A nanobody against a bacterial DUF1844 domain-containing protein

The starting design is a nanobody that meets its target, a bacterial DUF1844 domain-containing protein, with all three CDR loops. CDR1 lies against helices, CDR2 sits by the N-terminal tail and first helix, and CDR3 stretches from that tail to the loop after the helix.

Target sequence: MTDQPTTIDFSTFIFSLGSSALIYLGATPNPQTQKMEKNLDAARQNIEILDLLKEKTKGNLTEDEQKLMDNLLHSLRMNYVEAKNKEETKK

Starting design: QVQLQESGGGLVQAGGSLRLSCTTSGFIEFIFALSWFRQAPGEEREFVGAIRVLRSTTDYADSVKGRFTISRDNAKNTFYLQMNSLKTEDTAVYYCAAILTPGLFVSRPEHYQYWGQGTQVTVSS

Backbone model:
């Protein structure tokens, strides 16, 4: 493959939502701005969108798509709980 | 955080072969693409090749096509650059790098937030 724009498919779409959630968790900087853009409400929203997609696509995902969805959600939920706990202990 | 560590660099005769390794750790499930870049003294970083994780699709710079191959070993969280038919022009510090966001061009070094420290490859004539 040459250096071409990414083809849009379901795996790329949910990966993008996961990347946005990771940025909003403050776990990695935004590649466009090079800034940490922590926003736990936005992170939660992206995780909830992924949850909705998982439910709406039940029975329709390939094995690879299902594995990706499950791995992203698992990691994001864990990181969200950790980030939320840190926020609460500062209060 | 993603951490990247290169190994396998060294001195090799022109026409020879060398395999570089890049070990990944941290948020590895969020890595979308892994790339090799190289930088010779006094030059800018040059794209060598990349692998996109979702389908293991590879891209290469024209200067290395047919000579270099990228592969992955998911069990070891490692990806490789197999360099064959090496030329003196391939002499450089080789870096691995990671993109976590789809939609970025893998050939653009400014799109990468995570880089290894580099490993020297020297090809003697």
């Amino acid at each position: 493959m040459t250096d071409q724009p990414t083809t849009i498919d379901f795996s790329t779409f949910i990966f993008s939502l996961g990347s946005s959630a990771l940025i909003y968790l403050g776990a990695t900087p935004n590649p466009q701005t090079q800034k940490m853009e922590k926003n736990l409400d936005a992170a939660r929203q992206n995780i909830e969108i992924l949850d909705l997609l998982k439910e709406k696509t039940k029975g329709n995902l390939t094995e690879d798509e299902q594995k990706l969805m499950d791995n992203l959600l698992h990691s994001l939920r864990m990181n969200y709980v950790e980030a939320k706990n840190k926020e609460e202990t500062k209060k | 955080q993603v951490q990247l560590q290169e190994s396998g660099g060294g001195l090799v005769q022109a026409g020879g072969s060398l395999r570089l390794s890049c070990t990944t750790s941290g948020f590895i499930e969020f890595i979308f693409a892994l790339s090799w870049f190289r930088q010779a003294p006094g030059e800018e970083r040059e794209f060598v090749g990349a692998i996109r994780v979702l389908r293991s699709t590879t891209d290469y710079a024209d200067s290395v096509k047919g000579r270099f191959t990228i592969s992955r070993d998911n069990a070891k969280n490692t990806f490789y650059l197999q360099m064959n038919s090496l030329k003196t022009e391939d002499t450089a510090v080789y870096y691995c790098a990671a993109i976590l966001t789809p939609g970025l061009f893998v050939s653009r070094p400014e799109h990468y937030q995570y880089w290894g420290q580099g490993t020297q490859v020297t090809v003697s004539s």

Numbering is sequential along each chain, not by an antibody scheme. Binder F27 and F30 cover a hydrophobic patch around target L22, while binder F32, L54 and P102 surround target F15. Every verdict on binding comes from scoring a predicted interface, so structures and outcomes alike are computed, not measured. Each trial changes the parent sequence, meaning the best binder so far.

Trial 1 makes F32V and L54R. Both original residues touch target F15, and the leucine also meets target S11. Predicted affinity is far lower, and no reliable pose emerges. A smaller side chain and a new charge probably suit this aromatic surface poorly.

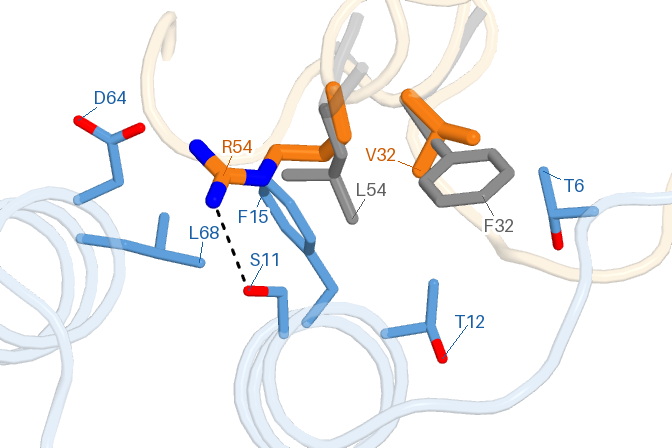
F32V and L54R near target S11 and F15, with old side chains gray, new ones orange and target residues blue. Here and below, any dashes link polar atoms that lie close in one sampled model; the text counts only contacts that most of the models share.

Trial 2 pairs F105S with S107D. The phenylalanine lies along target D3, Q4 and P5, and the serine hydrogen-bonds to that aspartate. The pair is predicted to be tolerated, without gain, so the parent sequence stays. Neither new residue holds a steady contact, and the contacts do not explain why this costs so little.

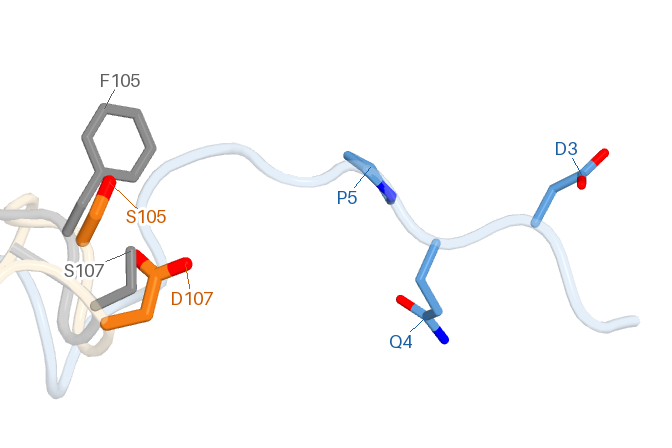
F105S and S107D beside target D3, Q4 and P5.

Trial 3 combines E29L and G103F. The glutamate hydrogen-bonds to target S75, while the glycine has no lasting partner. Predicted affinity is essentially unchanged, and the variant is set aside. Binder L29 touches target N71 instead, and F103 meets target T6 and T12. A loss and a gain may be cancelling.

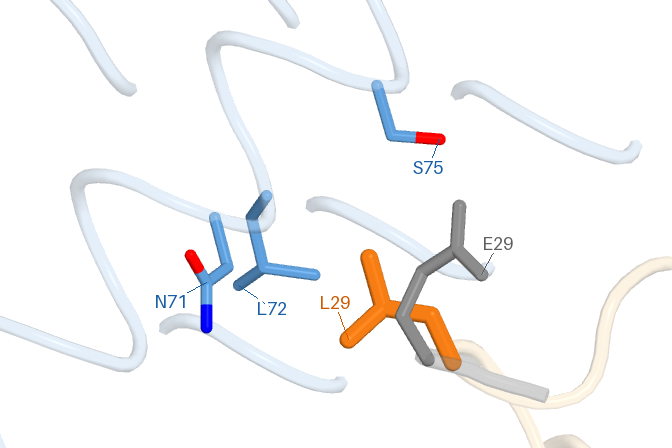
E29L near target N71, L72 and S75.

Trial 4 makes F32H, at the ring touching target F15, and S56G, at a serine with no stable contact. The modelled interface deteriorates, and the pose becomes uncertain. Histidine may be too polar here, though glycine could also loosen CDR2.

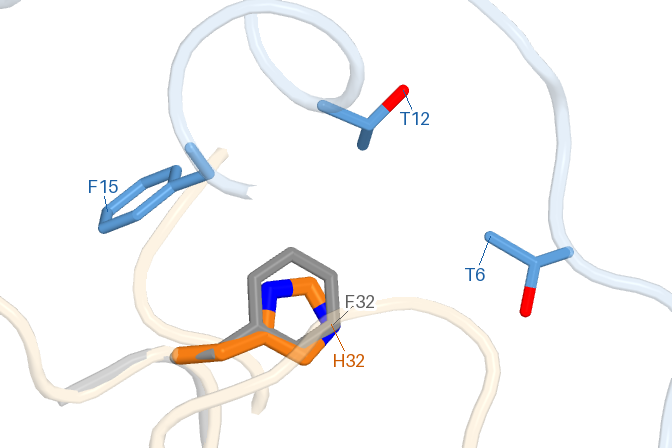
F32H near target T6, T12 and F15.

Trial 5 tests G103F alone, replacing the glycine that has no regular partner. This is predicted to boost binding greatly, and the variant becomes the parent sequence. Binder F103 rests on target P31 and its backbone hydrogen-bonds to target T6, which binder R52 now also reaches. Aromatic rings stack well on proline, which may anchor CDR3. By comparison, E29L probably offset this benefit in trial 3.

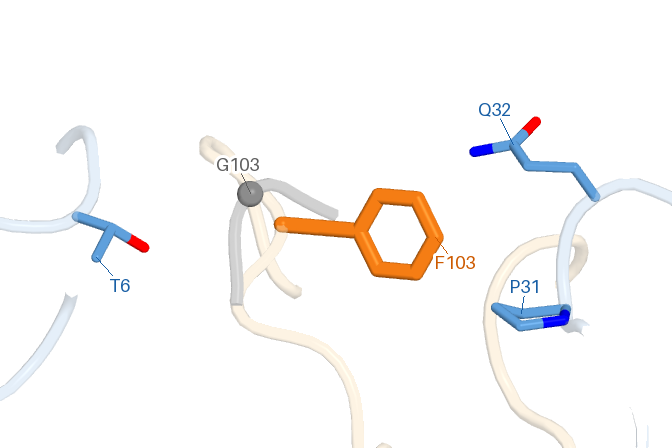
G103F among target T6, P31 and Q32.

Trial 6 introduces F30M and R55N. The ring sits among target L22, L72, S75 and L76, and the arginine forms a salt bridge with target D9. The variant is far inferior by the score and cannot be placed reliably. Poorer hydrophobic fit, the missing charge or both could be responsible.

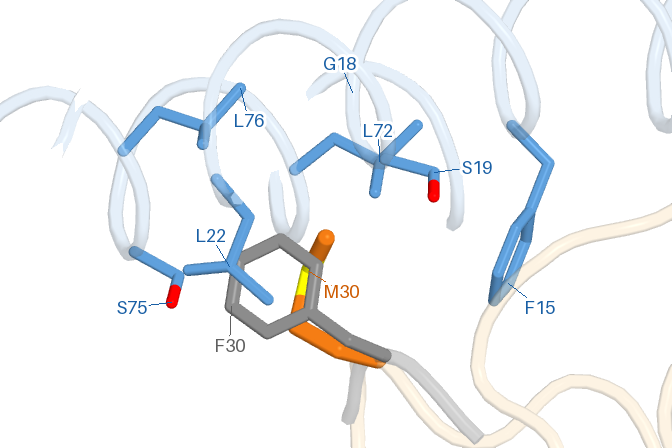
F30M among target L22, L72, S75 and L76.

Trial 7 makes E110L and Y114H. The glutamate grazes target Q34, and the tyrosine hydrogen-bonds to target T28. The modelled interface improves, and both changes are carried forward. The backbone of binder L110 bonds to target Q34, while binder H114 keeps the bond to target T28 and also nestles against it. A closer fit to this loop is plausible, but neither change can be credited alone.

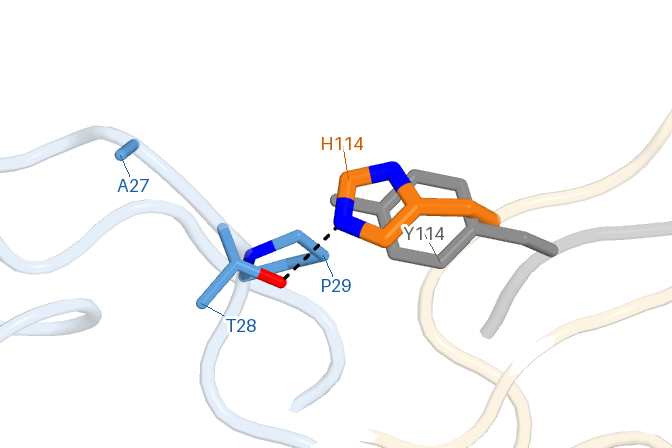
Y114H beside target A27, T28 and P29.

Trial 8 applies R55H and H114Q to the partners of target D9 and T28, respectively. Together they are predicted to diminish binding sharply. Binder H55 offers a hydrogen bond in place of the salt bridge, and Q114 only brushes target T28 and P29. Mostly uncharged histidine probably complements aspartate less well, and flexible glutamine may fit less snugly than a ring.

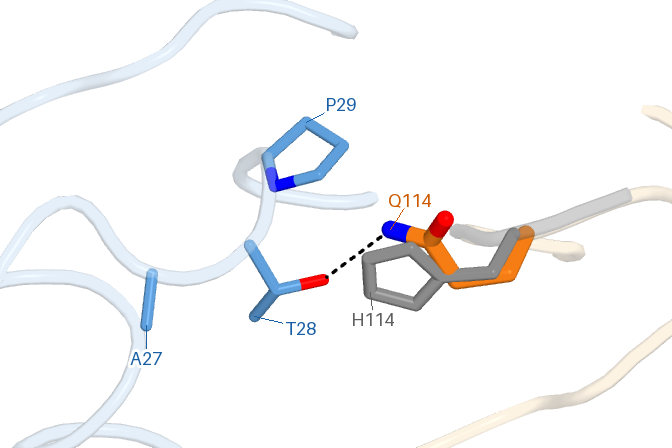
H114Q beside target A27, T28 and P29.

Trial 9 combines I99L, at a residue with no persistent target contact, and H111I, at one that skims target P31. Predicted affinity is higher, and both changes join the parent sequence. Binder L99 still lacks a partner, and I111 only grazes target P31 and Q34. Elsewhere, binder R52 regains a bond to target T6 lost in trial 7. The local contacts do not explain the gain, which may reflect loop positioning.

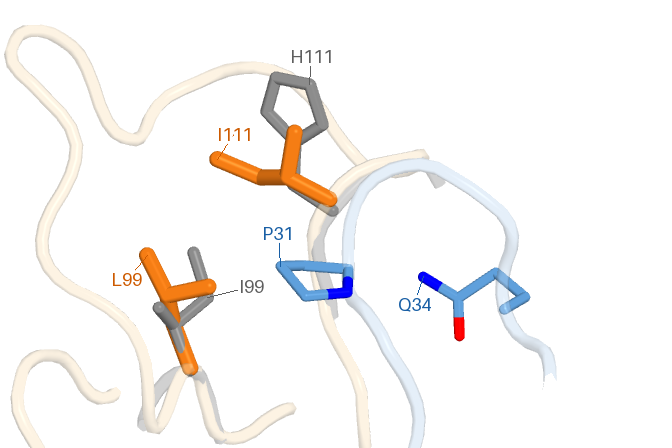
I99L and H111I, shown with target P31 and Q34.

Trial 10 makes S107N and H114M, whose original side chains hydrogen-bond to target D3 and T28, respectively. The pair is predicted to be very damaging. Binder N107 has no steady partner, M114 touches target T28 without bonding, and binder R52 loses its links to target D3 and Q4. Lost polar contacts are the likely cause, although trial 2 suggests that S107 was dispensable in the starting design.

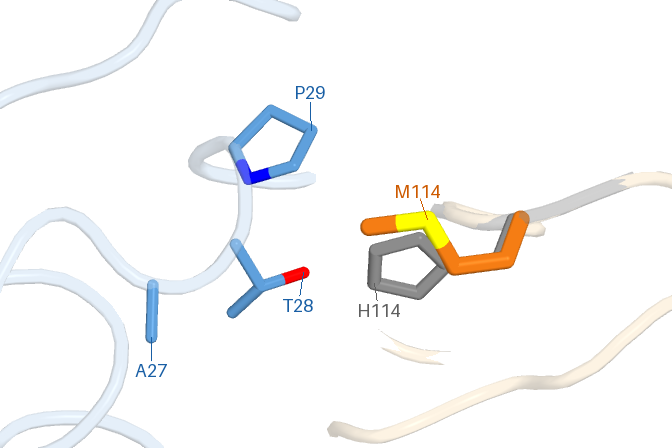
H114M beside target A27, T28 and P29.

Trial 11 pairs L104Q with Q113A. The leucine now lies against target P5 and I8, while the glutamine touches target P29 and P31 and bonds to the P29 backbone. The modelled interface deteriorates badly. Binder Q104 retains backbone bonds to target T6 but loses I8, and binder A113 merely touches target P29. Binder T101 also loses its bond to target S19. Each change plausibly loosens part of CDR3.

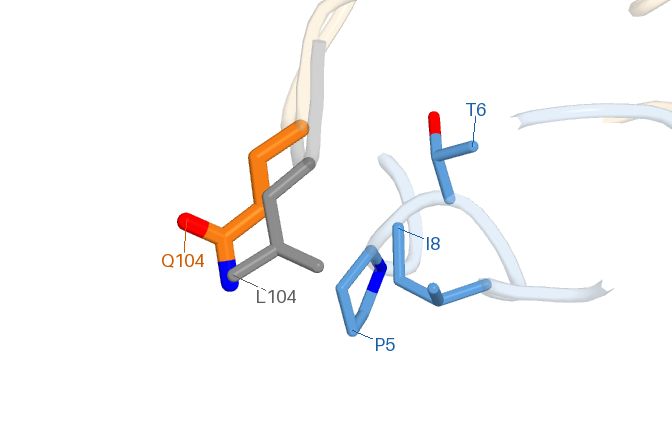
L104Q near target P5, T6 and I8.

Trial 12 introduces L54D and F105G. The leucine contacts target S11 and F15, and the phenylalanine covers target M1, D3, Q4 and P5. Predicted affinity is much lower, with no dependable pose. Since the ring at 105 was expendable in trial 2, charge beside target F15 is the stronger suspect, though glycine's flexibility may contribute.

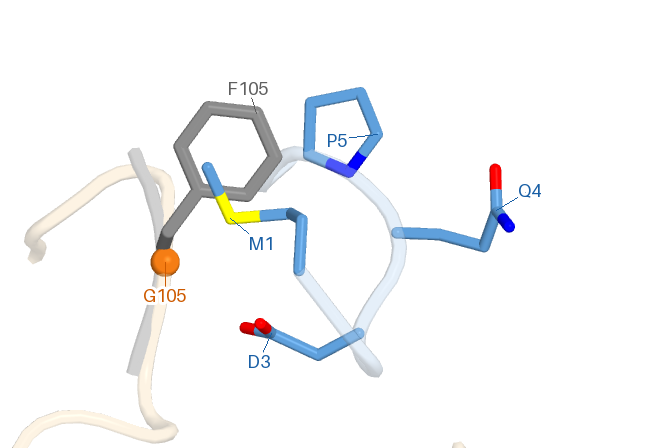
F105G, laid onto the parent sequence's pose, beside target M1, D3, Q4 and P5.

Trial 13 tests Q113W alone, at the glutamine that bonds to the backbone of target P29 and touches P31. The change is predicted to diminish binding greatly. Tryptophan contacts target P29 and Q34 but gives up that bond, and the bonds from binder T101 to target S19 and binder L110 to target Q34 disappear. The site seems to favor a slender hydrogen-bond donor over bulk.

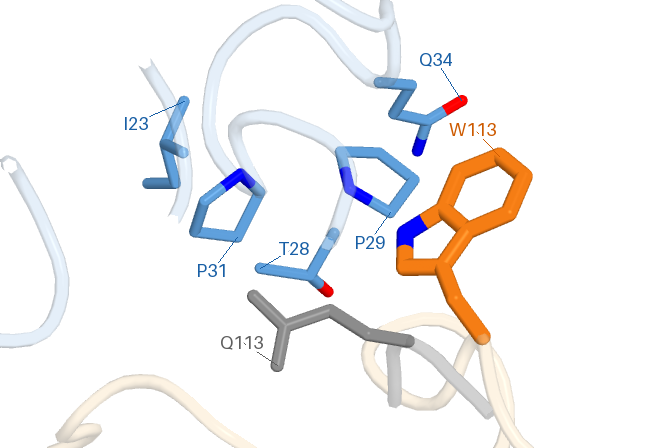
Q113W among target P29, P31 and Q34.

Trial 14 combines Q113W, at the same glutamine, with F103L, at the ring resting on target P31 and Q32. By the score, this variant is far inferior to the parent sequence. Binder L103 keeps only its backbone bond to target T6, and binder W113 touches only target P29. Q113W could account for the drop by itself, leaving the cost of leucine uncertain.

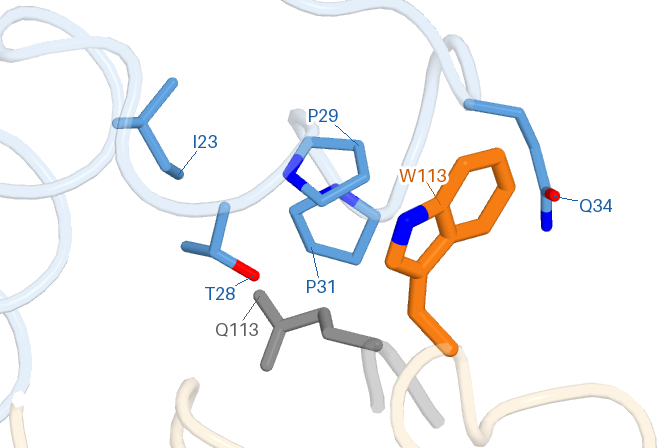
Q113W near target T28, P29 and P31.

Trial 15 makes F32Y and R52K. The phenylalanine touches target T6 and F15, while the arginine forms a salt bridge with target D3 and hydrogen-bonds to target T6 and the Q4 backbone. These changes are predicted to be damaging. Binder Y32 keeps only target F15, and binder K52 holds no lasting contact. Lysine preserves the charge but probably cannot reproduce arginine's spread of hydrogen bonds.

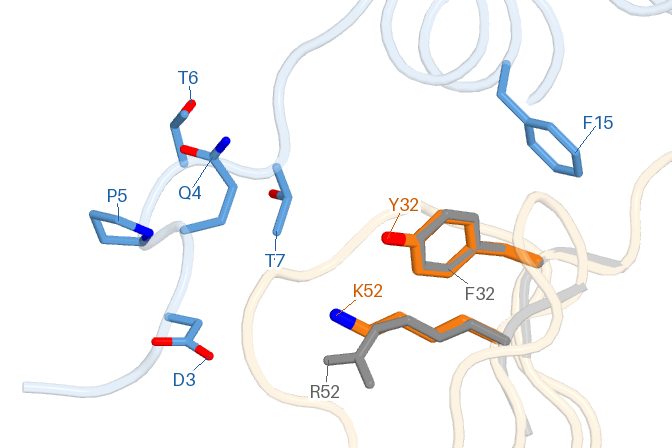
F32Y and R52K near target D3, Q4, T6 and F15.

Trial 16 pairs P102S with F105Y. The proline fits against target T12, F15 and S16, and the phenylalanine lies along the target's tail. Predicted affinity is lower. Binder Y105 preserves the tail contacts, but S102 only skims the helix, and binder T101 loses its bond to target S19. Losing the rigid, nonpolar proline is the likelier cause.

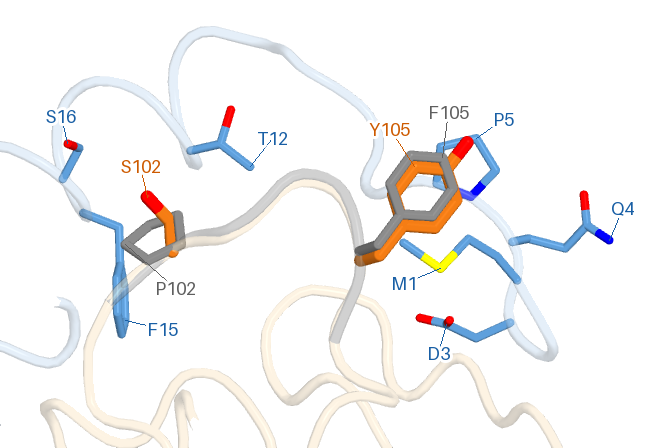
P102S and F105Y near target D3, P5, T12, F15 and S16.

Trial 17 applies F32T and P102L to two residues that both touch target F15. The modelled interface deteriorates severely, leaving no trustworthy pose. Threonine may cover too little surface, and leucine may crowd the space that proline fills.

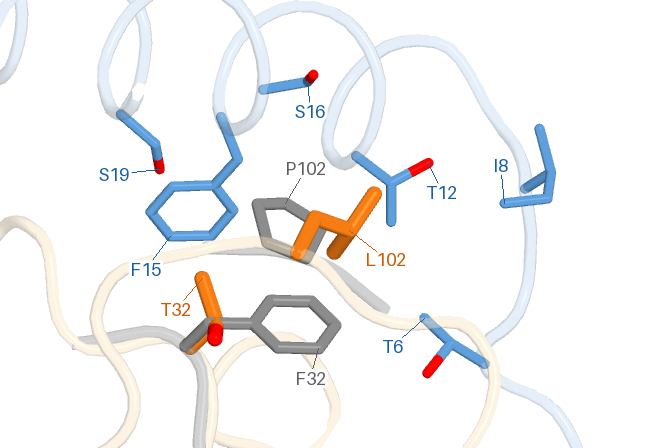
F32T and P102L near target T12, F15 and S16.

The best design overall comes from trial 9 and carries I99L, G103F, E110L, H111I and Y114H. Its predicted affinity is far higher than that of the starting design, and its interface is modelled with confidence.

Final design: QVQLQESGGGLVQAGGSLRLSCTTSGFIEFIFALSWFRQAPGEEREFVGAIRVLRSTTDYADSVKGRFTISRDNAKNTFYLQMNSLKTEDTAVYYCAALLTPFLFVSRPLIYQHWGQGTQVTVSS

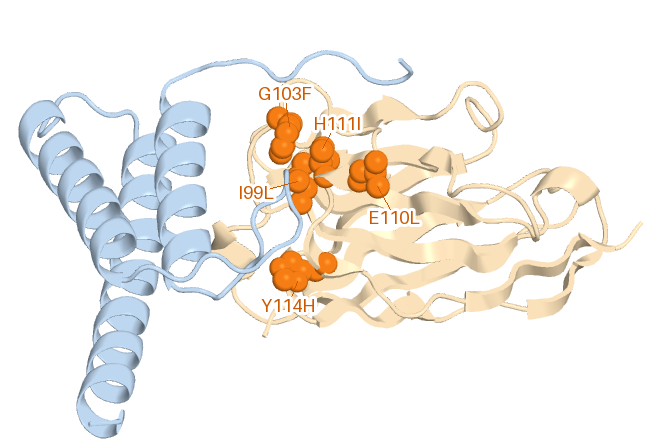
The final complex, with the target pale blue, the binder pale orange and side chains that differ from the start as orange spheres.

The predictions favor a binder that covers the target's helices with nonpolar side chains: F27 and F30 around target L22, and F32, L54 and P102 around target F15. They also favor phenylalanine at binder position 103 against target P31, the one change predicted to be advantageous in isolation, and probably leucine at binder 104 against target P5 and I8. Binder L99, L110 and I111 have support only from paired changes.

Around this packing, the predictions favor well-matched polar partners: binder R52 and R55 for target D3 and D9, binder E29 for target S75, binder Q113 for the target P29 backbone, and binder H114 for target T28. They argue against tryptophan at binder 113 and, on the evidence of paired changes, against adding polarity or charge around target F15 or replacing either arginine with a shorter side chain.